# Designing a minibinder against a NifX-family protein

A binder at this site has to satisfy two kinds of chemistry at once: the backbone hydrogen bonding of an acidic strand edge, and the packing of hydrophobic side chains on a neighboring loop and helix. The target is a predicted Fe-Mo cluster-binding protein of the NifX family from Campylobacterota, possibly a single domain of it.

Target sequence: MRVVYPTDENMGYLSRRGAHFGKAKFYTIIILEDGKIVDVDVIENPGHSSGACANAVSNIMALNPDALVVSGIGGSPAAKFAEAGLDVYYDPESPTVEKSIEKLLKNELKNISGQGTCSAH

Starting binder, 71 residues: QNRIRIRQKGFLKSSKEYIEYFREVRKQMVENEIKEGGDIYSPEFQKEMAEPAEYFLEILKERIAKEKANQ

Backbone model:
């Protein structure tokens, strides 16, 4: 299972999470097997410069993700990820990938696929 | 290209494991710069190395404090 995190550092899963999924400096990919982290891969976001938000969906999908975890996402990109069949999780609180992936593995993050920002209370 | 790839057996559990993890990240940053034909002594690369190290010290302090609280 390949989980993508937008991040601001090149520090593997210790990286701080980016506020904007399309403007982050890096994508940090957590490779999970049997609920355990087995690899971490950090890749520069080709769309980091301004104007790159239009390509953010295709840039992320090119990483062959099973899931994306965001601090926030607009309705238009959320709809595009849903059309592509990508699970999108919302974590507005965790400062690092380490803290966020802990919550994901405990099923503590809301899946917001198909509706953009969280639609449930 | 500028890729970090770390084999990892679950979560880091001790300050020693945090240090070893960060050392591997820094090693790969240097190796990647050399492969790209960059100057590891340039002010630009030194800044790229310094910023994560400053943040890592904060992470390490927090981890050490947790270890002391759990003794």
């Amino acid at each position: 299972m390949r989980v993508v995190y937008p991040t601001d550092e090149n520090m593997g899963y210790l990286s701080r999470r980016g506020a904007h999924f399309g403007k982050a400096k890096f994508y940090t990919i957590i490779i999970l097997e049997d609920g355990k982290i087995v690899d971490v891969d950090v890749i520069e976001n080709p769309g980091h410069s301004s104007g790159a938000c239009a390509n953010a969906v295709s840039n992320i999908m090119a990483l062959n993700p099973d899931a994306l975890v965001v601090s926030g996402i607009g309705g238009s990109p959320a709809a595009k990820f849903a059309e592509a069949g990508l699970d999108v999780y919302y974590d507005p609180e965790s400062p690092t990938v380490e803290k966020s992936i802990e919550k994901l593995l405990k099923n503590e993050l809301k899946n917001i696929s198909g509706q953009g920002t969280c639609s449930a209370h | 290209q500028n890729r970090i790839r770390i084999r990892q057996k679950g979560f880091l559990k001790s300050s020693k494991e945090y240090i070893e993890y960060f050392r591997e990240v820094r090693k790969q940053m240097v190796e990647n710069e050399i492969k790209e034909g960059g100057d590891i002594y340039s002010p630009e690369f030194q800044k790229e190395m310094a910023e994560p190290a400053e943040y890592f010290l904060e992470i390490l302090k927090e981890r050490i404090a947790k270890e002391k609280a759990n003794q």

None of these binders has been made or assayed, so every structure and binding effect is a prediction.

The binder starts with a strand paired against the target's, followed by a loop and two helices. Mutations are always in the binder, and each mutant is built on the running best and compared with it.

## 1. I4K/E62A

Binder I4 rests against target N10 and V42 and pairs with the V42 backbone, while binder E62 forms a salt bridge with target K99. What happens when both change?

Result: The mutant ranks far worse and cannot be placed reliably. Lysine may fit poorly into the isoleucine's packed site, but this pair cannot separate the two mutations.

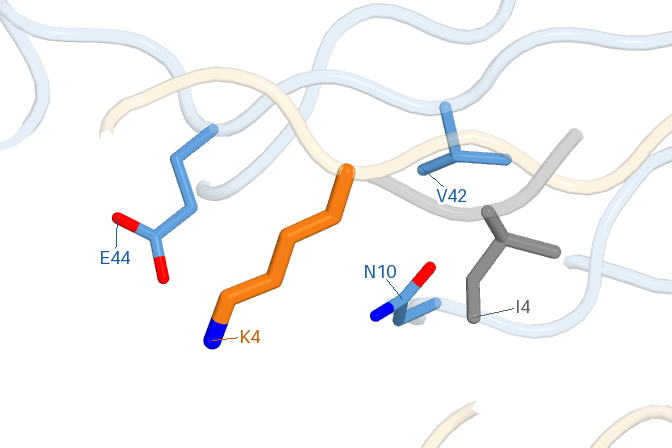
I4K laid onto the earlier pose near target N10, V42 and E44, with the old side chain gray, the new one orange and target residues blue. Here and below, any dashes link polar atoms that lie close in one sampled model; some don't hold up in repeat predictions, and the text doesn't count them.

## 2. R3E/Q8R/K9V

Binder R3 lies against target I43 and forms a salt bridge with D41. Binder Q8 touches target Y13 and I37 and pairs with the V38 backbone, and binder K9 grazes I37. How does rearranging these charges fare?

Result: The predicted effect is strongly negative, and the binding position becomes uncertain. Repulsion between the new glutamate and target D41 is one possible cause.

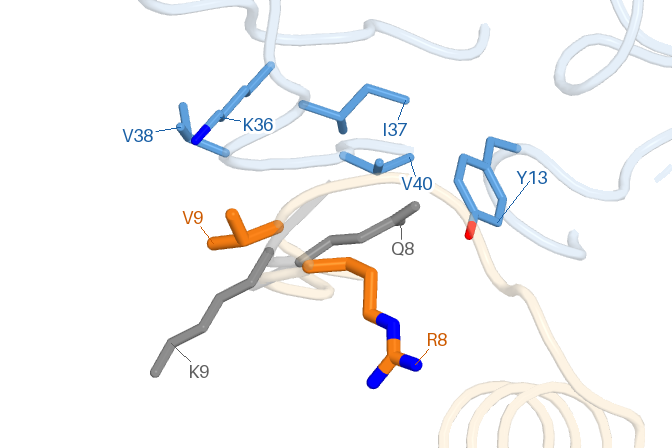
Q8R and K9V near target Y13, I37, V38 and V40.

## 3. I6T/Q8V/V25P

Binder I6 and Q8 pair with the backbone of target V40 and V38, and V25, in the first helix, touches target M11. What do these three replacements do?

Result: The mutant ranks far worse, without a dependable pose. Proline lacks the backbone NH that a helix uses, making V25P a suspect, though the others may contribute.

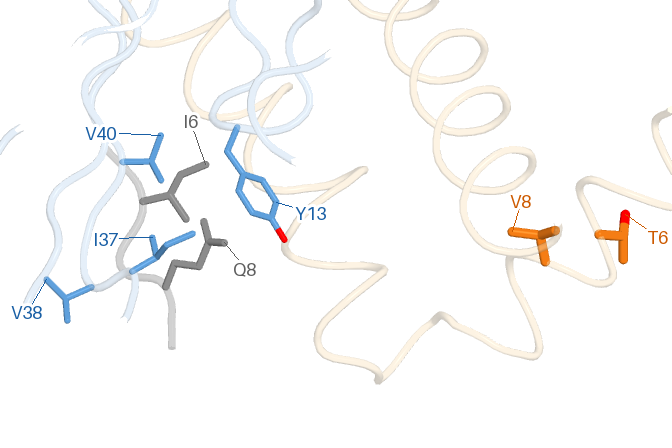
Q8V and I6T laid onto the earlier pose near target Y13, I37, V38 and V40.

## 4. P52E

Binder P52, in the second helix, sits against target M11. Can glutamate take its place?

Result: P52E is predicted to be harmful, and the pose is uncertain. A charged side chain probably suits the methionine less well than proline's compact, nonpolar ring.

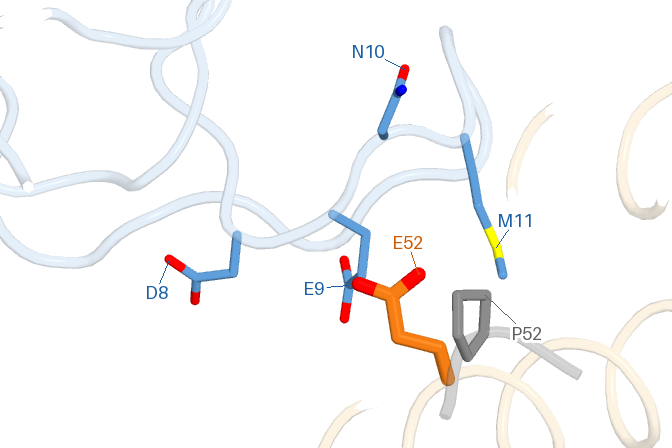
P52E near target D8, E9, N10 and M11.

## 5. E62A

What follows from removing only the salt bridge between binder E62 and target K99?

Result: The modelled interaction gets much stronger, and E62A enters the running best. Alanine makes no lasting target contact. Far away, binder R3 leaves target I43, gaining a backbone bond to V42 and a salt bridge with E44, which binder N2 releases. The local contacts do not explain the gain, but it points to I4K as the problem in mutant 1.

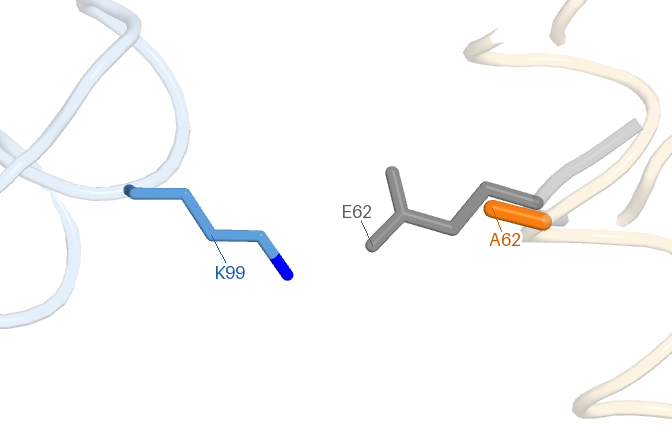
E62A beside target K99.

## 6. E51D/P52K

Binder E51 has no persistent target contact, while P52 touches target M11. What is the effect of aspartate and lysine here?

Result: This pair ranks far worse. Binder K52 keeps the M11 contact and hydrogen-bonds to target N10, and binder D51 stays off the target. Binder R3 loses target V42 and E44 as N2 returns to E44. Aspartate's lower helix propensity may play a part.

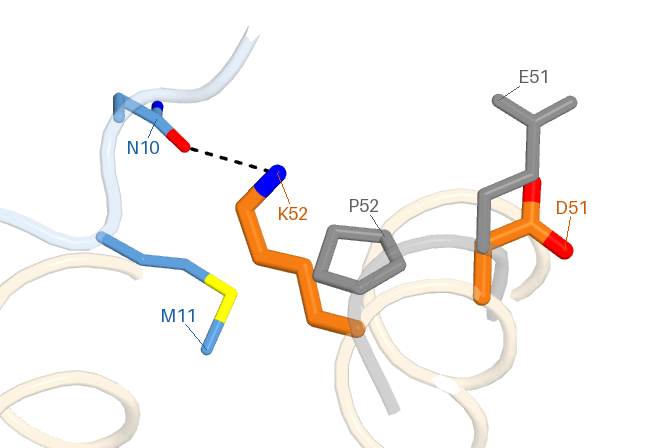
P52K and E51D near target N10 and M11.

## 7. P52K

How does lysine alone compare with the proline against target M11?

Result: The modelled interaction gets weaker, although the lysine again touches M11 and bonds to target N10. Binder R3 again loses target V42 and E44. With both charges disfavored, proline's shape or nonpolar surface seems to matter. The larger drop in mutant 6 suggests that E51D adds its own cost.

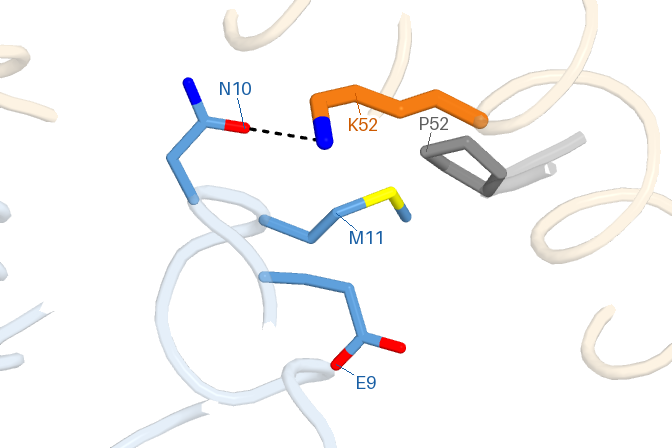
P52K near target E9, N10 and M11.

## 8. R5K

Binder R5 forms a salt bridge with target D41. Is lysine equivalent?

Result: The predicted effect is negative. Lysine touches D41 but forms no salt bridge, perhaps because it lacks the reach and hydrogen-bonding geometry of arginine's guanidinium group.

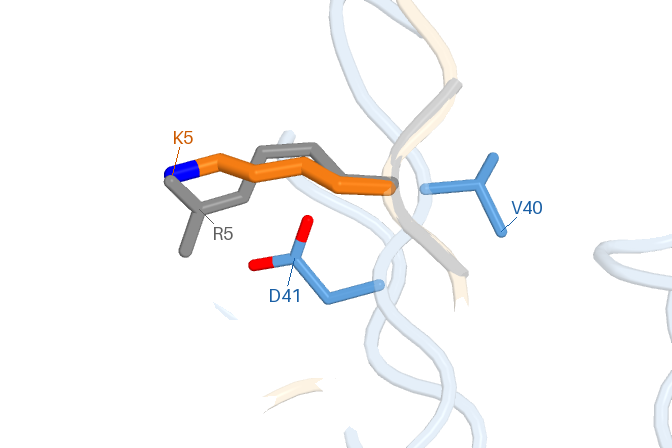
R5K near target V40 and D41.

## 9. F11R

Binder F11 nestles among target Y13, I37, I101, E102 and L105. How does arginine fare in this mostly nonpolar site with an acidic neighbor?

Result: F11R ranks worse. Arginine only brushes Y13 and E102, while binder Y55 gains contact with target E9. The loss of hydrophobic packing is the likely cost.

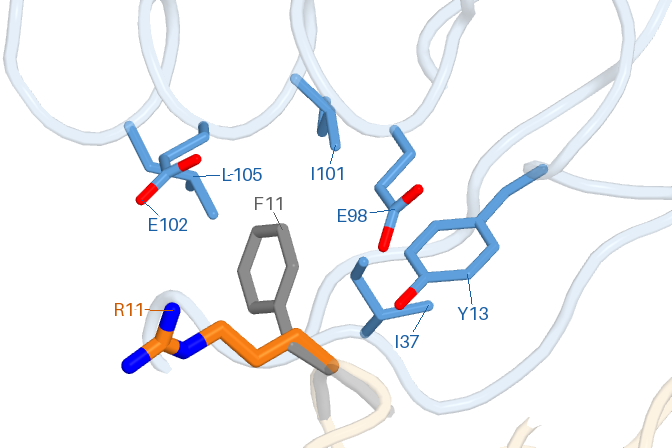
F11R among target Y13, I37, E98, I101, E102 and L105.

## 10. I4E

Binder I4 lies against target N10 and V42. What does a negative charge do here?

Result: I4E is predicted to be very harmful, leaving no trustworthy pose. Together with I4K, this suggests that the site resists burying a charge of either sign.

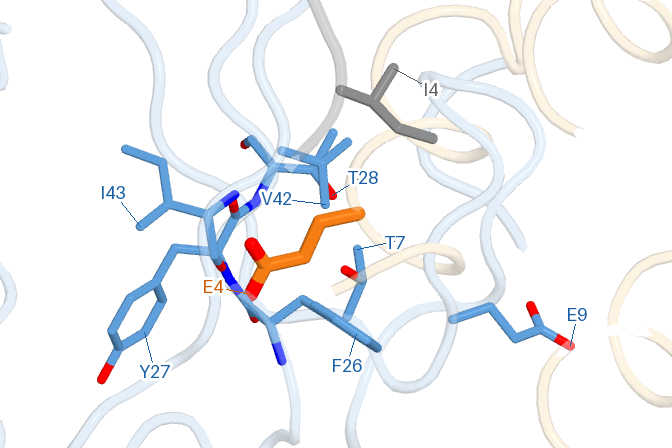
I4E laid onto the earlier pose near target E9, Y27, V42 and I43.

## 11. L12I

Binder L12 touches target Y13 and hydrogen-bonds to it through its own backbone. Does moving the side chain's branch point matter?

Result: The modelled interaction gets much weaker. The Y13 contacts persist, though binder R3 trades target V42 and E44 for D41. Branching next to the backbone may strain the loop, but the local contacts show no cause.

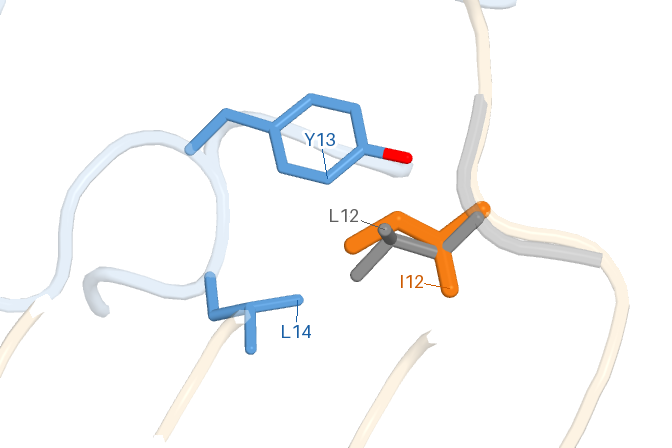
L12I near target Y13 and L14.

## 12. R23I/M29I

In the first helix, binder R23 makes no regular target contact and M29 only skims target N10. What do two isoleucines bring?

Result: The predicted effect is positive, and both join E62A in the running best. Binder I29 now settles against N10, while I23 stays off the target. Binder R3 gains target I43, and binder Y55 loses target M11. Closer packing at N10 may help, but neither mutation is tried alone.

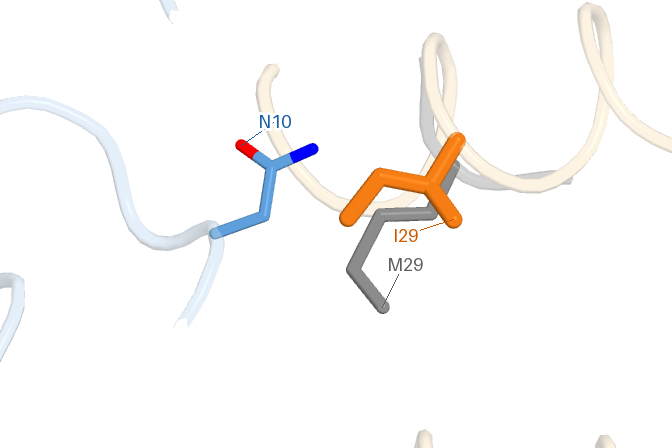
M29I beside target N10.

## 13. I4V

Binder I4 touches target N10 and V42. What if it is one carbon smaller?

Result: I4V is predicted to be harmless, ranking about the same, and the running best keeps isoleucine. Valine loses the packing against V42 but retains the backbone bond and the N10 contact. A nonpolar, strand-favoring side chain appears sufficient.

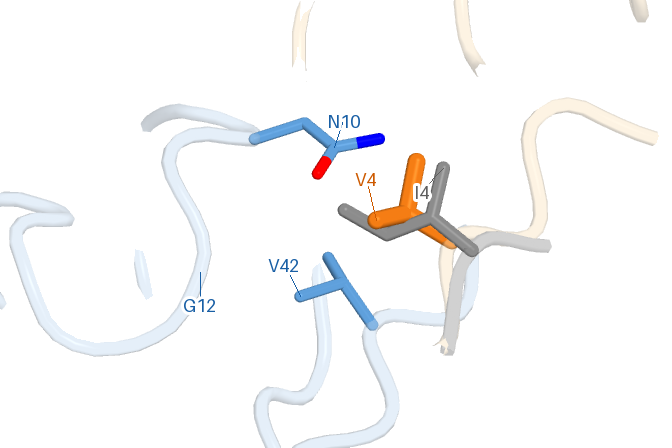
I4V near target N10, G12 and V42.

## 14. Q8R/F22Y

Binder Q8 lies by target Y13, I37 and V38, and binder F22 rests on target M11. What do an added charge and an added hydroxyl do?

Result: The mutant ranks far worse, and its placement is unreliable. Either polar group could be awkward beside nonpolar target residues. Q8R also appears in mutant 2, but never alone.

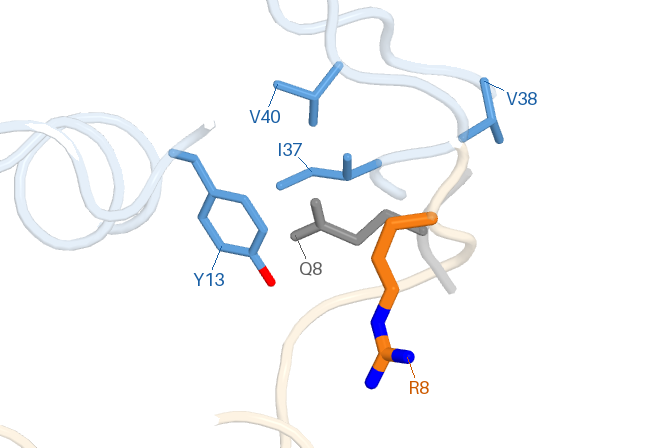
Q8R near target Y13, I37, V38 and V40.

## 15. F22Y/E51P

Binder F22 touches target M11, and binder E51 now grazes target R16. How does the tyrosine fare with this different partner?

Result: The predicted effect is strongly negative, with no settled pose. F22Y is shared with the previous mutant, but proline could independently distort the second helix.

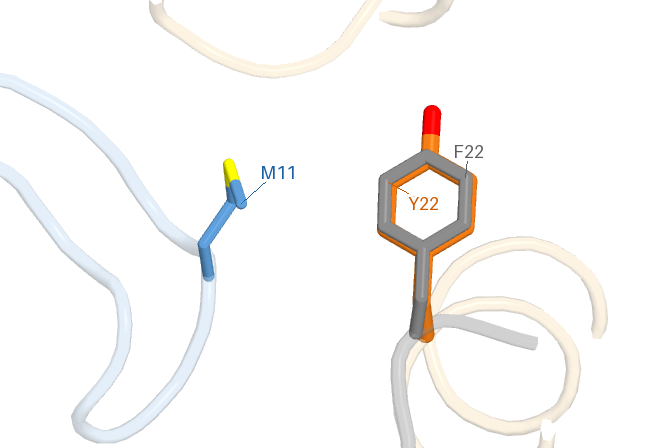
F22Y laid onto the earlier pose beside target M11.

## 16. L12I/F22H

Binder L12 touches target Y13 and L14, and binder F22 touches target M11. What happens with isoleucine and histidine?

Result: The pair ranks far worse, although both positions keep their contacts. Binder I4 loses its packing and R5 its salt bridge, while binder R63 approaches target E98 and the like-charged K99. L12I is already very harmful in the predictions, so histidine's share is unclear.

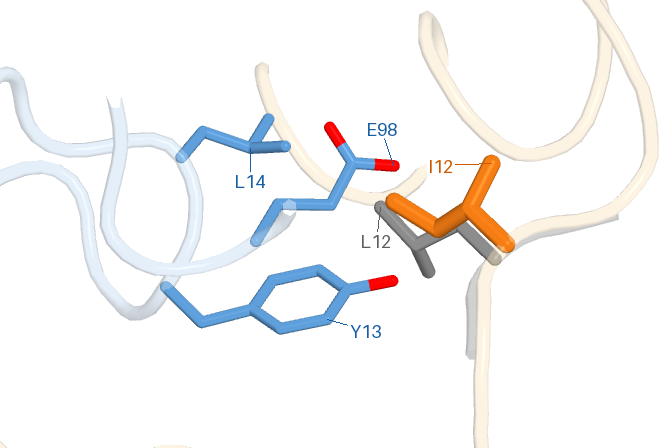
L12I near target Y13, L14 and E98.

## 17. N2K/A62E/R63Q

Binder N2 touches and hydrogen-bonds to target E44, while binder A62 and R63 have no lasting target contact. What follows from changing all three, restoring glutamate at 62?

Result: The modelled interaction gets stronger, and all three are carried forward. Binder K2 lies against E44 with a backbone-to-backbone bond, and binder P52 gains target E9. Binder E62 only brushes target K99, and Q63 stays clear. Extended strand pairing may help, but no single mutation can be credited. Alanine at 62 is evidently not essential in this setting.

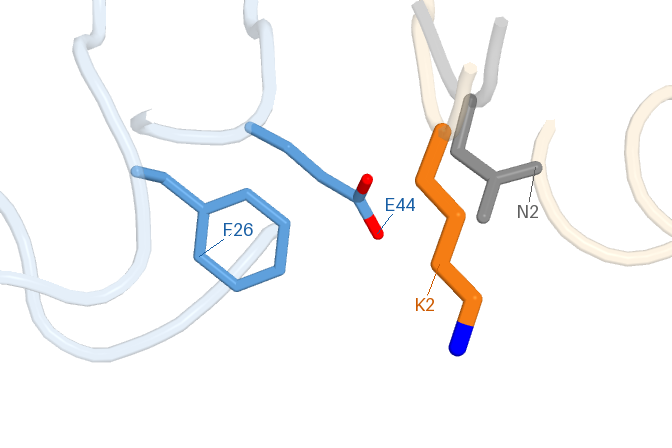
N2K near target F26 and E44.

## What this target wants from a binder

The best design overall is mutant 17. It differs from the start by N2K/R23I/M29I/R63Q, ranks far better, and has a confidently predicted interface.

Final binder: QKRIRIRQKGFLKSSKEYIEYFIEVRKQIVENEIKEGGDIYSPEFQKEMAEPAEYFLEILKEQIAKEKANQ

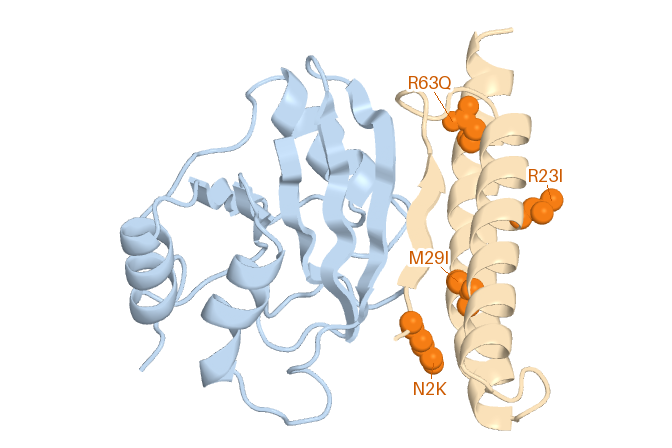
The final complex, with the target pale blue, the binder pale orange and side chains that differ from the start shown as orange spheres.

The predictions favor a binder strand whose positions 2, 4, 6, 8 and 10 pair with the backbone of target E44, V42, V40, V38 and I37. Binder position 4 prefers isoleucine or valine. Position 5 prefers arginine to lysine, and in the final model its salt bridge is with target D39.

Beside the strand, they favor phenylalanine at binder position 11 in the target's hydrophobic patch, leucine at 12 and proline at 52. The best design also surrounds target M11 with binder F22, V25, P52 and F56, sets binder Y18 and Y21 against target L14, and places binder I29 on target N10.

The predictions disfavor charges at binder positions 4 and 52, arginine at 11 and isoleucine at 12. Replacing Q8 or F22, or adding helix prolines, warrants caution, though these fare badly only in combinations and are never isolated. An extra polar contact is no guarantee of stronger predicted binding.